The target is an HTH luxR-type domain-containing protein from Actinomycetes.

Target sequence: MVGKPVLDEEDLRLLRLLAAGLPLETVARQLGLSERTVRRRIRAVCDRLGVNAPIQAVVWAVRRGML

Starting nanobody, numbered sequentially along the chain: QVQLQESGGGLVQAGGSLRLSCAASGSISSLITSGWYRQAPGKQRELLASILSDGRTFYADSVKDRFTISRDNAKNTVYLQINSLKPEDTAVYYCNSYIRESGGELWEYWGQGTQVTVSS

A model of the two together, with the target as the first chain:
Amino acid sequence: MVGKPVLDEEDLRLLRLLAAGLPLETVARQLGLSERTVRRRIRAVCDRLGVNAPIQAVVWAVRRGML
Amino acid sequence: QVQLQESGGGLVQAGGSLRLSCAASGSISSLITSGWYRQAPGKQRELLASILSDGRTFYADSVKDRFTISRDNAKNTVYLQINSLKPEDTAVYYCNSYIRESGGELWEYWGQGTQVTVSS
Repeated sequence: MVGKPVLDEEDLRLLRLLAAGLPLETVARQLGLSERTVRRRIRAVCDRLGVNAPIQAVVWAVRRGML
Repeated sequence: QVQLQESGGGLVQAGGSLRLSCAASGSISSLITSGWYRQAPGKQRELLASILSDGRTFYADSVKDRFTISRDNAKNTVYLQINSLKPEDTAVYYCNSYIRESGGELWEYWGQGTQVTVSS
């Protein structure tokens, strides 16, 4: 079976910052991105994982030992 | 590339046991999380058990007293011991694994499945 990528290192960095409880402004600053771009990336991760909210993406990753 | 291969399925009478194996081959540095699923005809695939790299395990309530997941890191193999089998356990059993690649990306792999058939 051919493997499928699920999260890259940028996604993991984003999820770690969210898991730390940082406000989006702080997350954006630490990543060198606008808040709009951060929200867009969060949505893309949620869509890829099949979840509806950022906390669900964090939980998805924690339960799989990825964070 | 990584491949997962399930084995150990077969026909067994109710009350019997089987040990399923999921051997990972290829360029394997570490298995982060492995899981066993099953799918009966006309039903959705369901998670049965998972095992993390730190040894923590999770089981579905339907199987927690009868199934045991384990891993052998030296062989890159994950096992599912399935005991006290019932006709409703009849399904194709699949393993999956999440593997961290050298660039830090996490990848998901699935095996092709092994059939378990439990006769009454």

All structures and binding effects described here were computed by a model, not measured.

The first mutant combined W107Y and Y109T in the nanobody's CDR3. W107 had lain across the target's G3, K4 and P5, and Y109 against G3. The pair was predicted to diminish binding, and the model could not place the mutant reliably. Smaller side chains may have covered the target's N-terminal stretch less well, though neither replacement could be blamed individually.

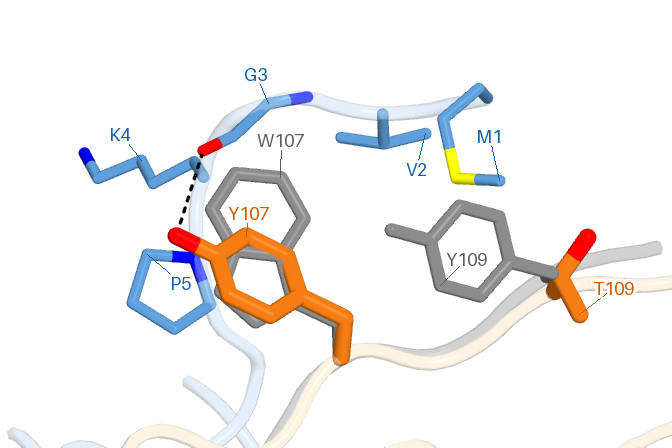
W107Y and Y109T beside target residues M1 to P5, with old side chains in gray, new ones in orange and the target in blue. Throughout, dashed lines are the polar contacts of just the one model drawn; the discussion ignores those that don't recur across predictions.

Y98S and L106M, also in CDR3, came next. Y98 had nestled among the target's V6, W60, R64 and M66, while L106 touched L12 and M66 and formed backbone hydrogen bonds with V6 and L7. This mutant was inferior to the starting design by the score. Its position on the target was uncertain, but losing a ring from such a hydrophobic patch was a plausible cause.

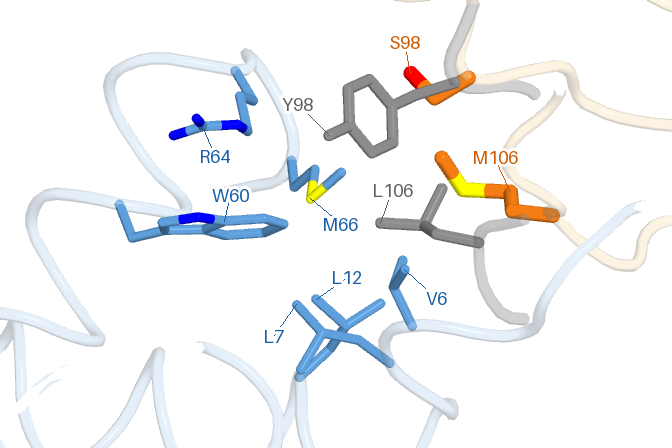
Y98S and L106M, overlaid on the earlier pose, near target V6, L7, L12, W60, R64 and M66.

Y98L was then paired with Y109D, replacing the tyrosine in that patch and the one against the target's G3. The modelled interaction got much weaker, and no dependable arrangement of the complex emerged. Leucine may have filled the patch poorly, aspartate may have been a poor cover for G3, or both.

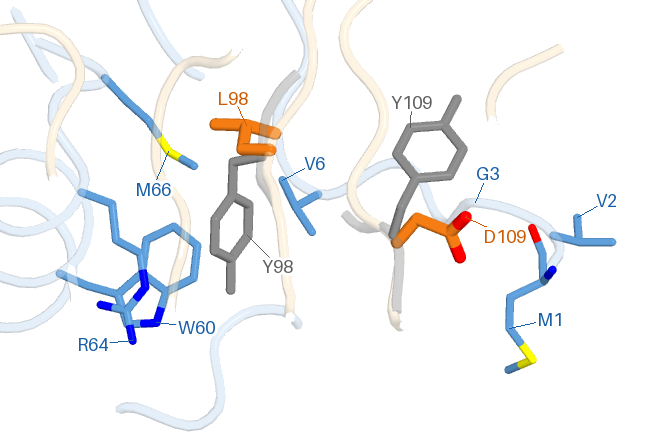
Y98L and Y109D, overlaid on the earlier pose, near target M1 to G3, V6, W60, R64 and M66.

The next mutant carried E101R and L106F in CDR3. E101 had made no lasting contact, whereas L106 had rested on the target's L12 and M66. Together they were predicted to boost binding, and this became the running best. F106 kept those partners and the backbone bonds to target V6 and L7, and the binder's E108 gained contact with V6. A larger hydrophobic side chain probably fitted well here, although R101, which also lacked a steady partner, could have helped indirectly.

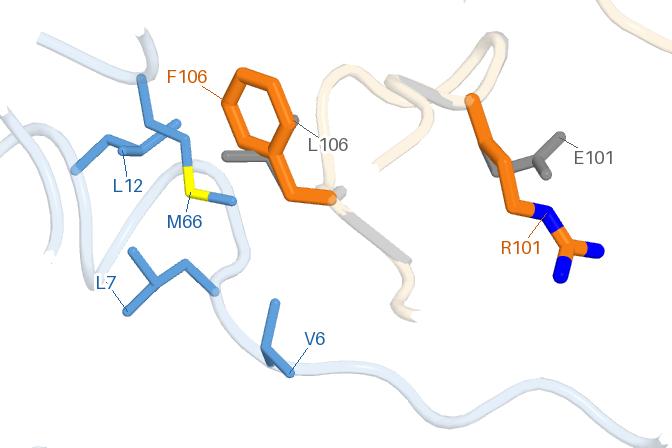
L106F and E101R, with target V6, L7, L12 and M66.

On this new background, E105D shortened a CDR3 side chain that had leaned on the target's D8. The modelled interaction got weaker. D105 still touched D8, but the binder's Y98 lost a hydrogen bond to target R64, E108 lost V6, and R100 moved away from target R16. The shorter acid may have shifted how the whole loop sat.

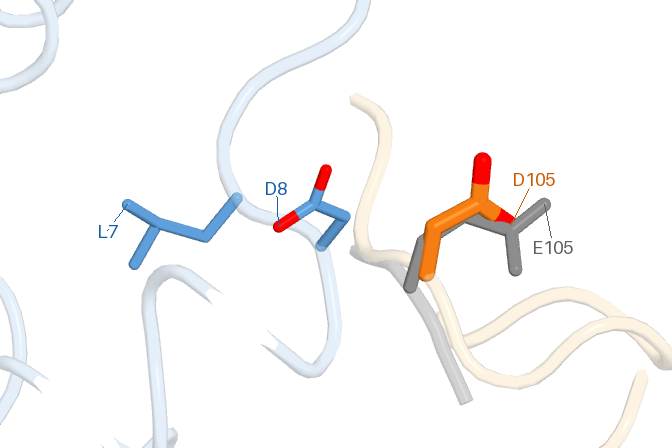
E105D beside target L7 and D8.

W107A removed the CDR3 ring that had spanned the target's G3, K4 and P5. By the score, it was far inferior to the running best, and the model found no convincing placement for it. As a lone replacement, it pointed directly to the tryptophan's importance. A broad, flat ring suits exposed backbone and proline, and a methyl group probably left that surface bare.

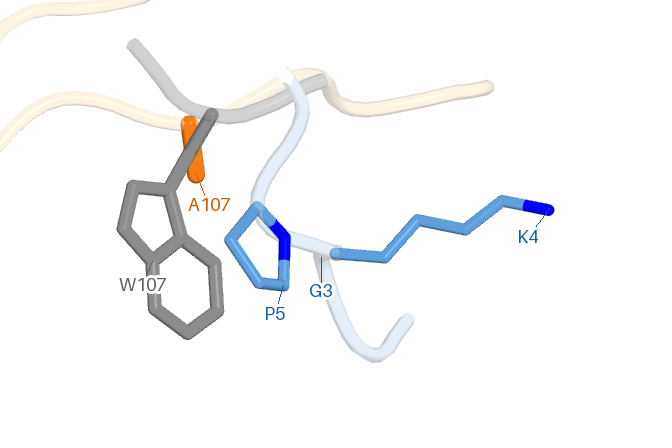
W107A, overlaid on the earlier pose, beside target G3, K4 and P5.

Y109W enlarged the CDR3 ring resting on the target's G3. Predicted binding was essentially unchanged, so Y109 stayed. The tryptophan reached target V2 as well as G3, but extra contact so near the end of the chain apparently added little.

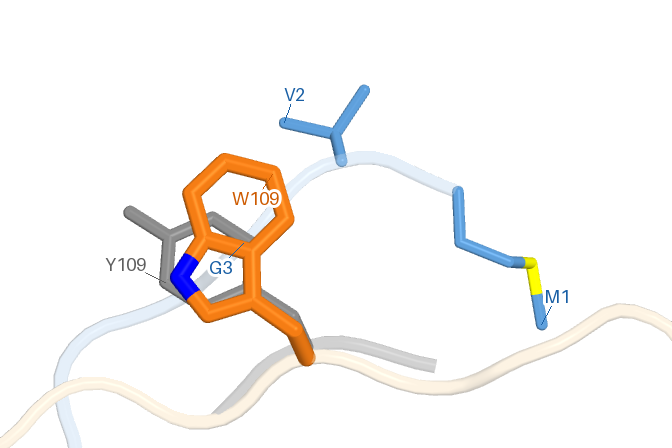
Y109W beside target M1, V2 and G3.

Y109V put a small, branched side chain in place of the same tyrosine over G3. This was predicted to diminish binding. V109 only grazed the target's M1 and G3, and a new salt bridge from the binder's E108 to target K4 did not make up the difference. Since glycine has no side chain, an aromatic face can lie close against it, which may explain why either ring did better than valine.

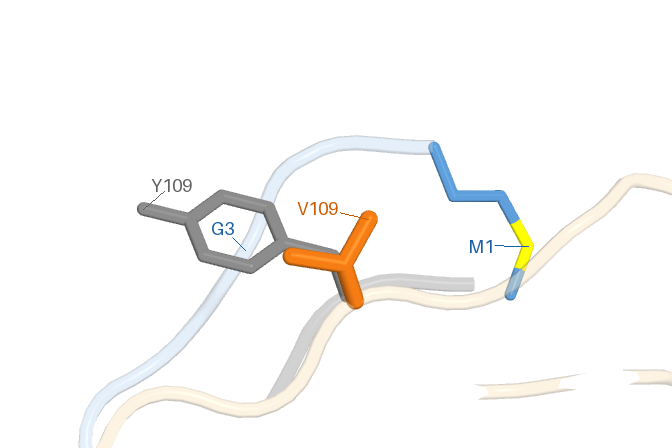
Y109V beside target M1 and G3.

E105I and Y109D together replaced the CDR3 residues touching the target's D8 and G3, respectively. The mutant came out inferior by the score. I105 settled against target P5 instead of D8, D109 scarcely reached G3, and the binder's R100 left the vicinity of target R16. Losing the ring at 109 was a likely contributor, given the valine result, but the two effects could not be separated.

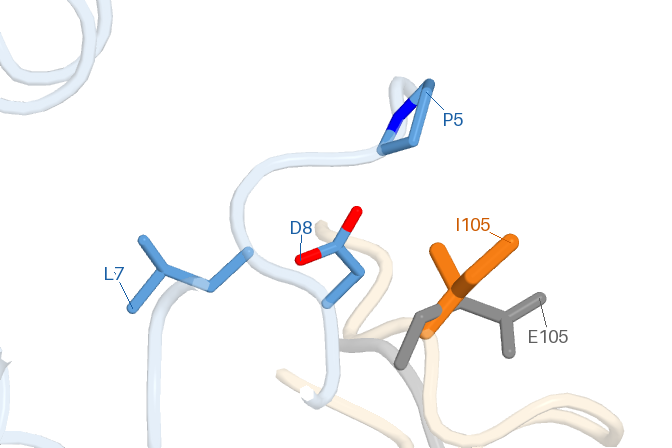
E105I beside target P5, L7 and D8.

In CDR2, F58W replaced a phenylalanine that had only brushed the target's R63. The modelled interaction got stronger, and this mutant took over as the running best. W58 made fuller contact with R63. Tryptophan's larger, electron-rich ring is a good partner for arginine, and it probably closed a gap that phenylalanine had left.

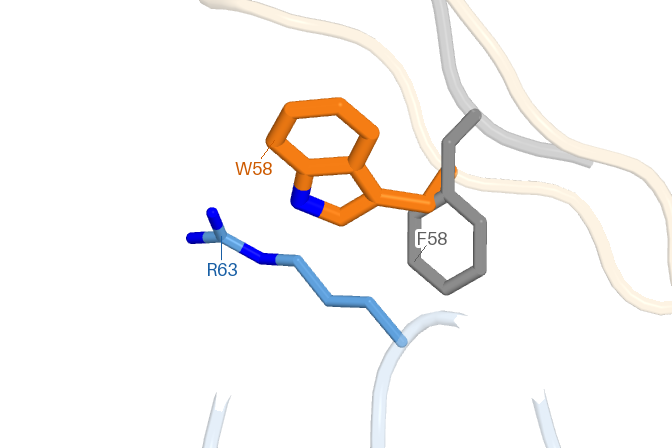
F58W beside target R63.

Y98F and R100Y changed two CDR3 positions. Y98 had sat among the target's V6, W60, R64 and M66, with a hydrogen bond to R64, while R100 formed a salt bridge with target E9 close to the like-charged R16. The combination was predicted to diminish binding sharply. F98 kept the packing but lost the hydrogen bond. Y100 hydrogen-bonded to E9, and the binder's G104 gained a backbone bond to that same residue. The missing hydroxyl, the missing charge or the new ring at 100 could each have been responsible.

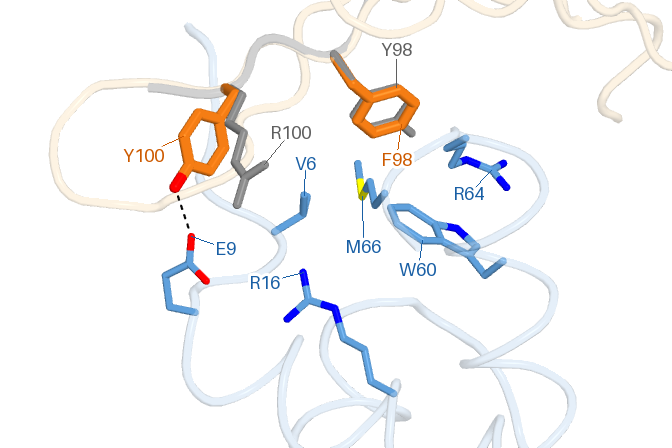
Y98F and R100Y among target V6, E9, R16, W60, R64 and M66.

E105R reversed the charge of the CDR3 residue beside the target's acidic D8. It proved inferior to the running best by the score. R105 did form a salt bridge with D8 and also touched target P5, but in CDR2, L52 lost contact with target G65 and W58 with R63. The binder's R100 also drew away from target R16. The local gain seemingly came with a shift that loosened the other side of the interface.

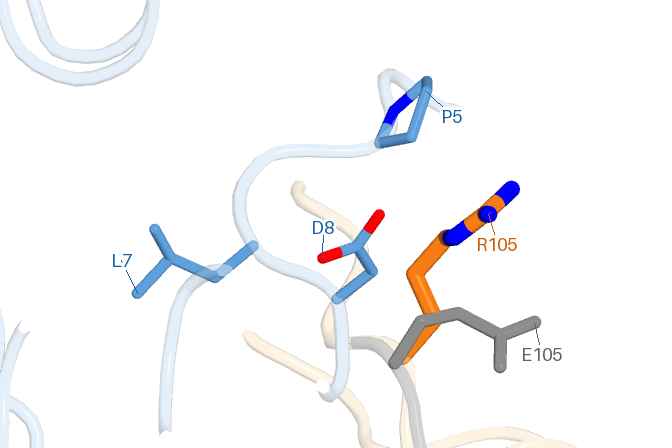
E105R beside target P5, L7 and D8.

G104A and F106Y each added a little bulk to CDR3. G104 had lightly touched the target's E9 and L12, and F106 had lain on L12 and M66. With both in place, the modelled interaction got weaker. Y106 retained its packing and backbone bonds, A104 skimmed target L7, D8, E9 and L12, and the binder's I32 gained target G65. However, W58 lost target R63, and R100 lost both its salt bridge to E9 and its proximity to R16. Alanine may have constrained the loop, or the added hydroxyl may have sat poorly on a hydrophobic surface.

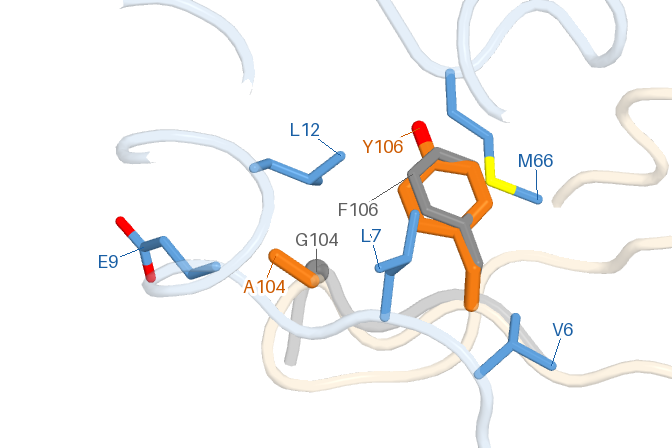
G104A and F106Y near target V6, L7, E9, L12 and M66.

In CDR1, T33S trimmed a methyl group from a residue that had pressed against the target's R64 and hydrogen-bonded to its backbone. This was predicted to boost binding, making it the new running best. S33 preserved both interactions, while the binder's I32 gained contact with target M66 and L52 with R64. The smaller side chain probably let its neighbours settle closer.

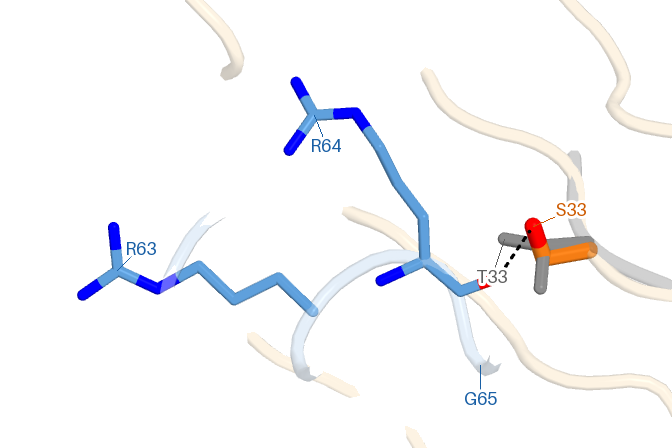
T33S beside target R63, R64 and G65.

S33D then placed an acid where serine had bonded to the backbone of the target's R64. The modelled interaction became far weaker. D33 formed a salt bridge with R64, and the binder's I32 gained contact there, but the bond from position 33 to the target backbone disappeared. So did hydrogen bonds from framework Y37 to target R64 and from CDR2's S50 to the backbone of target R63, along with L52's contact with R64. Aspartate cannot donate a hydrogen bond as serine does, and it probably disturbed the network around the arginine.

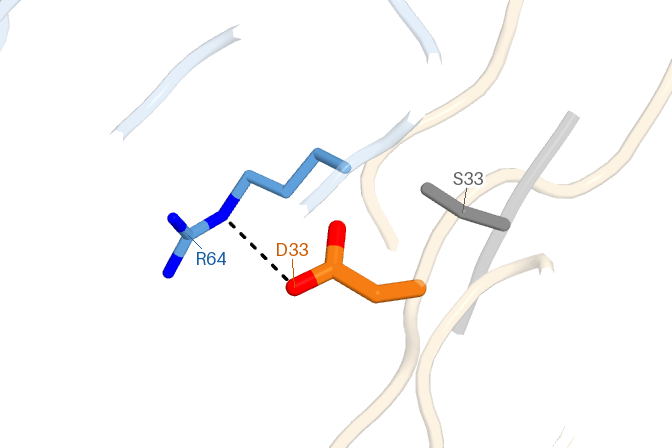
S33D beside target R64.

R100H replaced the CDR3 arginine that paired with the target's E9 while lying near R16. The score was about level with the running best, and R100 was kept. H100 made only faint contact with E9. Giving up an attraction and a repulsion together may have roughly cancelled out, which suggested that this salt bridge was dispensable.

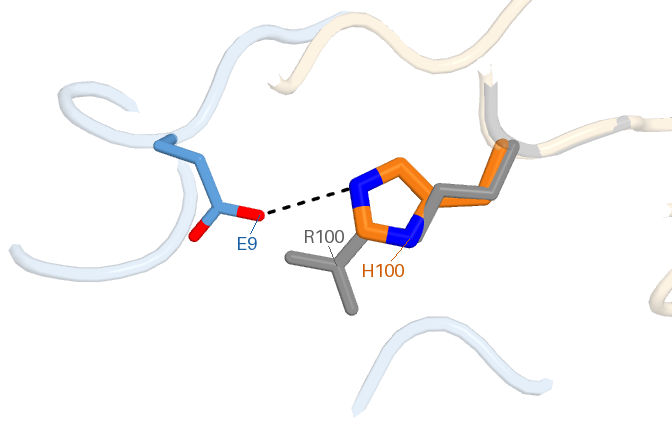
R100H beside target E9.

S33Q put a longer, neutral side chain in place of the CDR1 serine bonded to the backbone of the target's R64. Predicted binding diminished. Q33 touched R64 without making that bond, the binder's S50 lost its own bond to the backbone of target R63, and L52 lost target G65. As with aspartate, the site appeared to favor a short side chain bearing a hydroxyl.

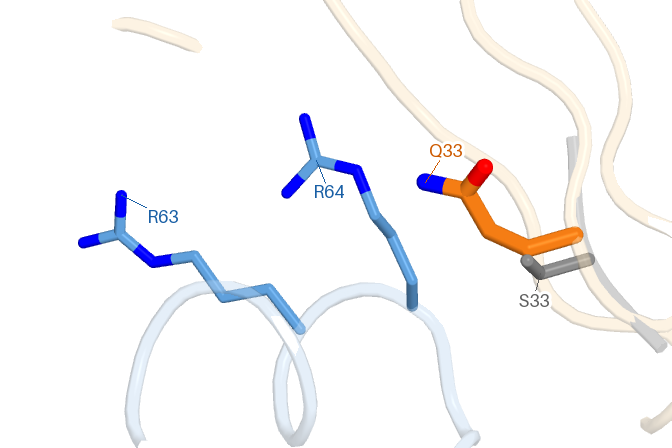
S33Q beside target R63 and R64.

The best design overall carried T33S, F58W, E101R and L106F. It was far superior to the starting nanobody by the score, and its interface was modelled with confidence.

Final sequence: QVQLQESGGGLVQAGGSLRLSCAASGSISSLISSGWYRQAPGKQRELLASILSDGRTWYADSVKDRFTISRDNAKNTVYLQINSLKPEDTAVYYCNSYIRRSGGEFWEYWGQGTQVTVSS

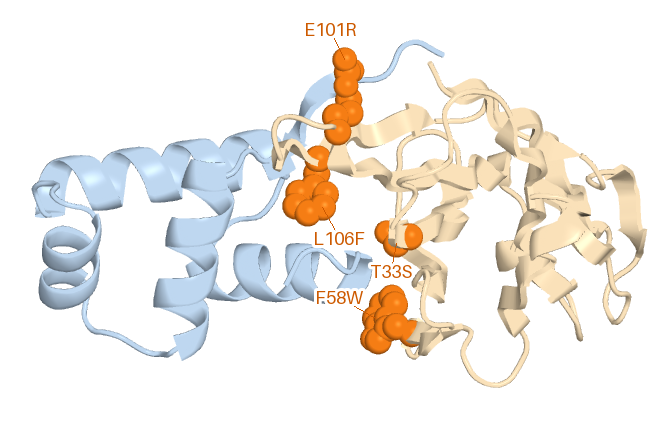
The final complex, with the target in pale blue, the binder in pale orange and side chains that differ from the start as orange spheres.

Against this target, the predictions favor a CDR3 that runs along the N-terminal strand, making backbone hydrogen bonds from binder positions 106 and 108 to target K4, V6 and L7. They favor large rings around that pairing: tryptophan at 107 over target G3 to P5, and tyrosine or tryptophan at 109 over G3. Phenylalanine at 106, against target L12 and M66, also fared well, though it arrived together with R101. Tyrosine at 98 covered target V6, W60 and M66 and hydrogen-bonded to R64. Every mutant lacking it did worse, but each carried a second replacement.

Around the target's R63 and R64, the predictions favor tryptophan at binder position 58 and serine at 33, supported by hydrogen bonds from Y37 and S50 and by packing from I32 and L52. Position 100 accepted arginine or histidine, and glutamate remained the best residue tried at 105. The model disfavored shrinking the rings at 107 and 109, placing larger or charged side chains at 33, and adding salt bridges to target D8 or R64 at the expense of the surrounding contacts.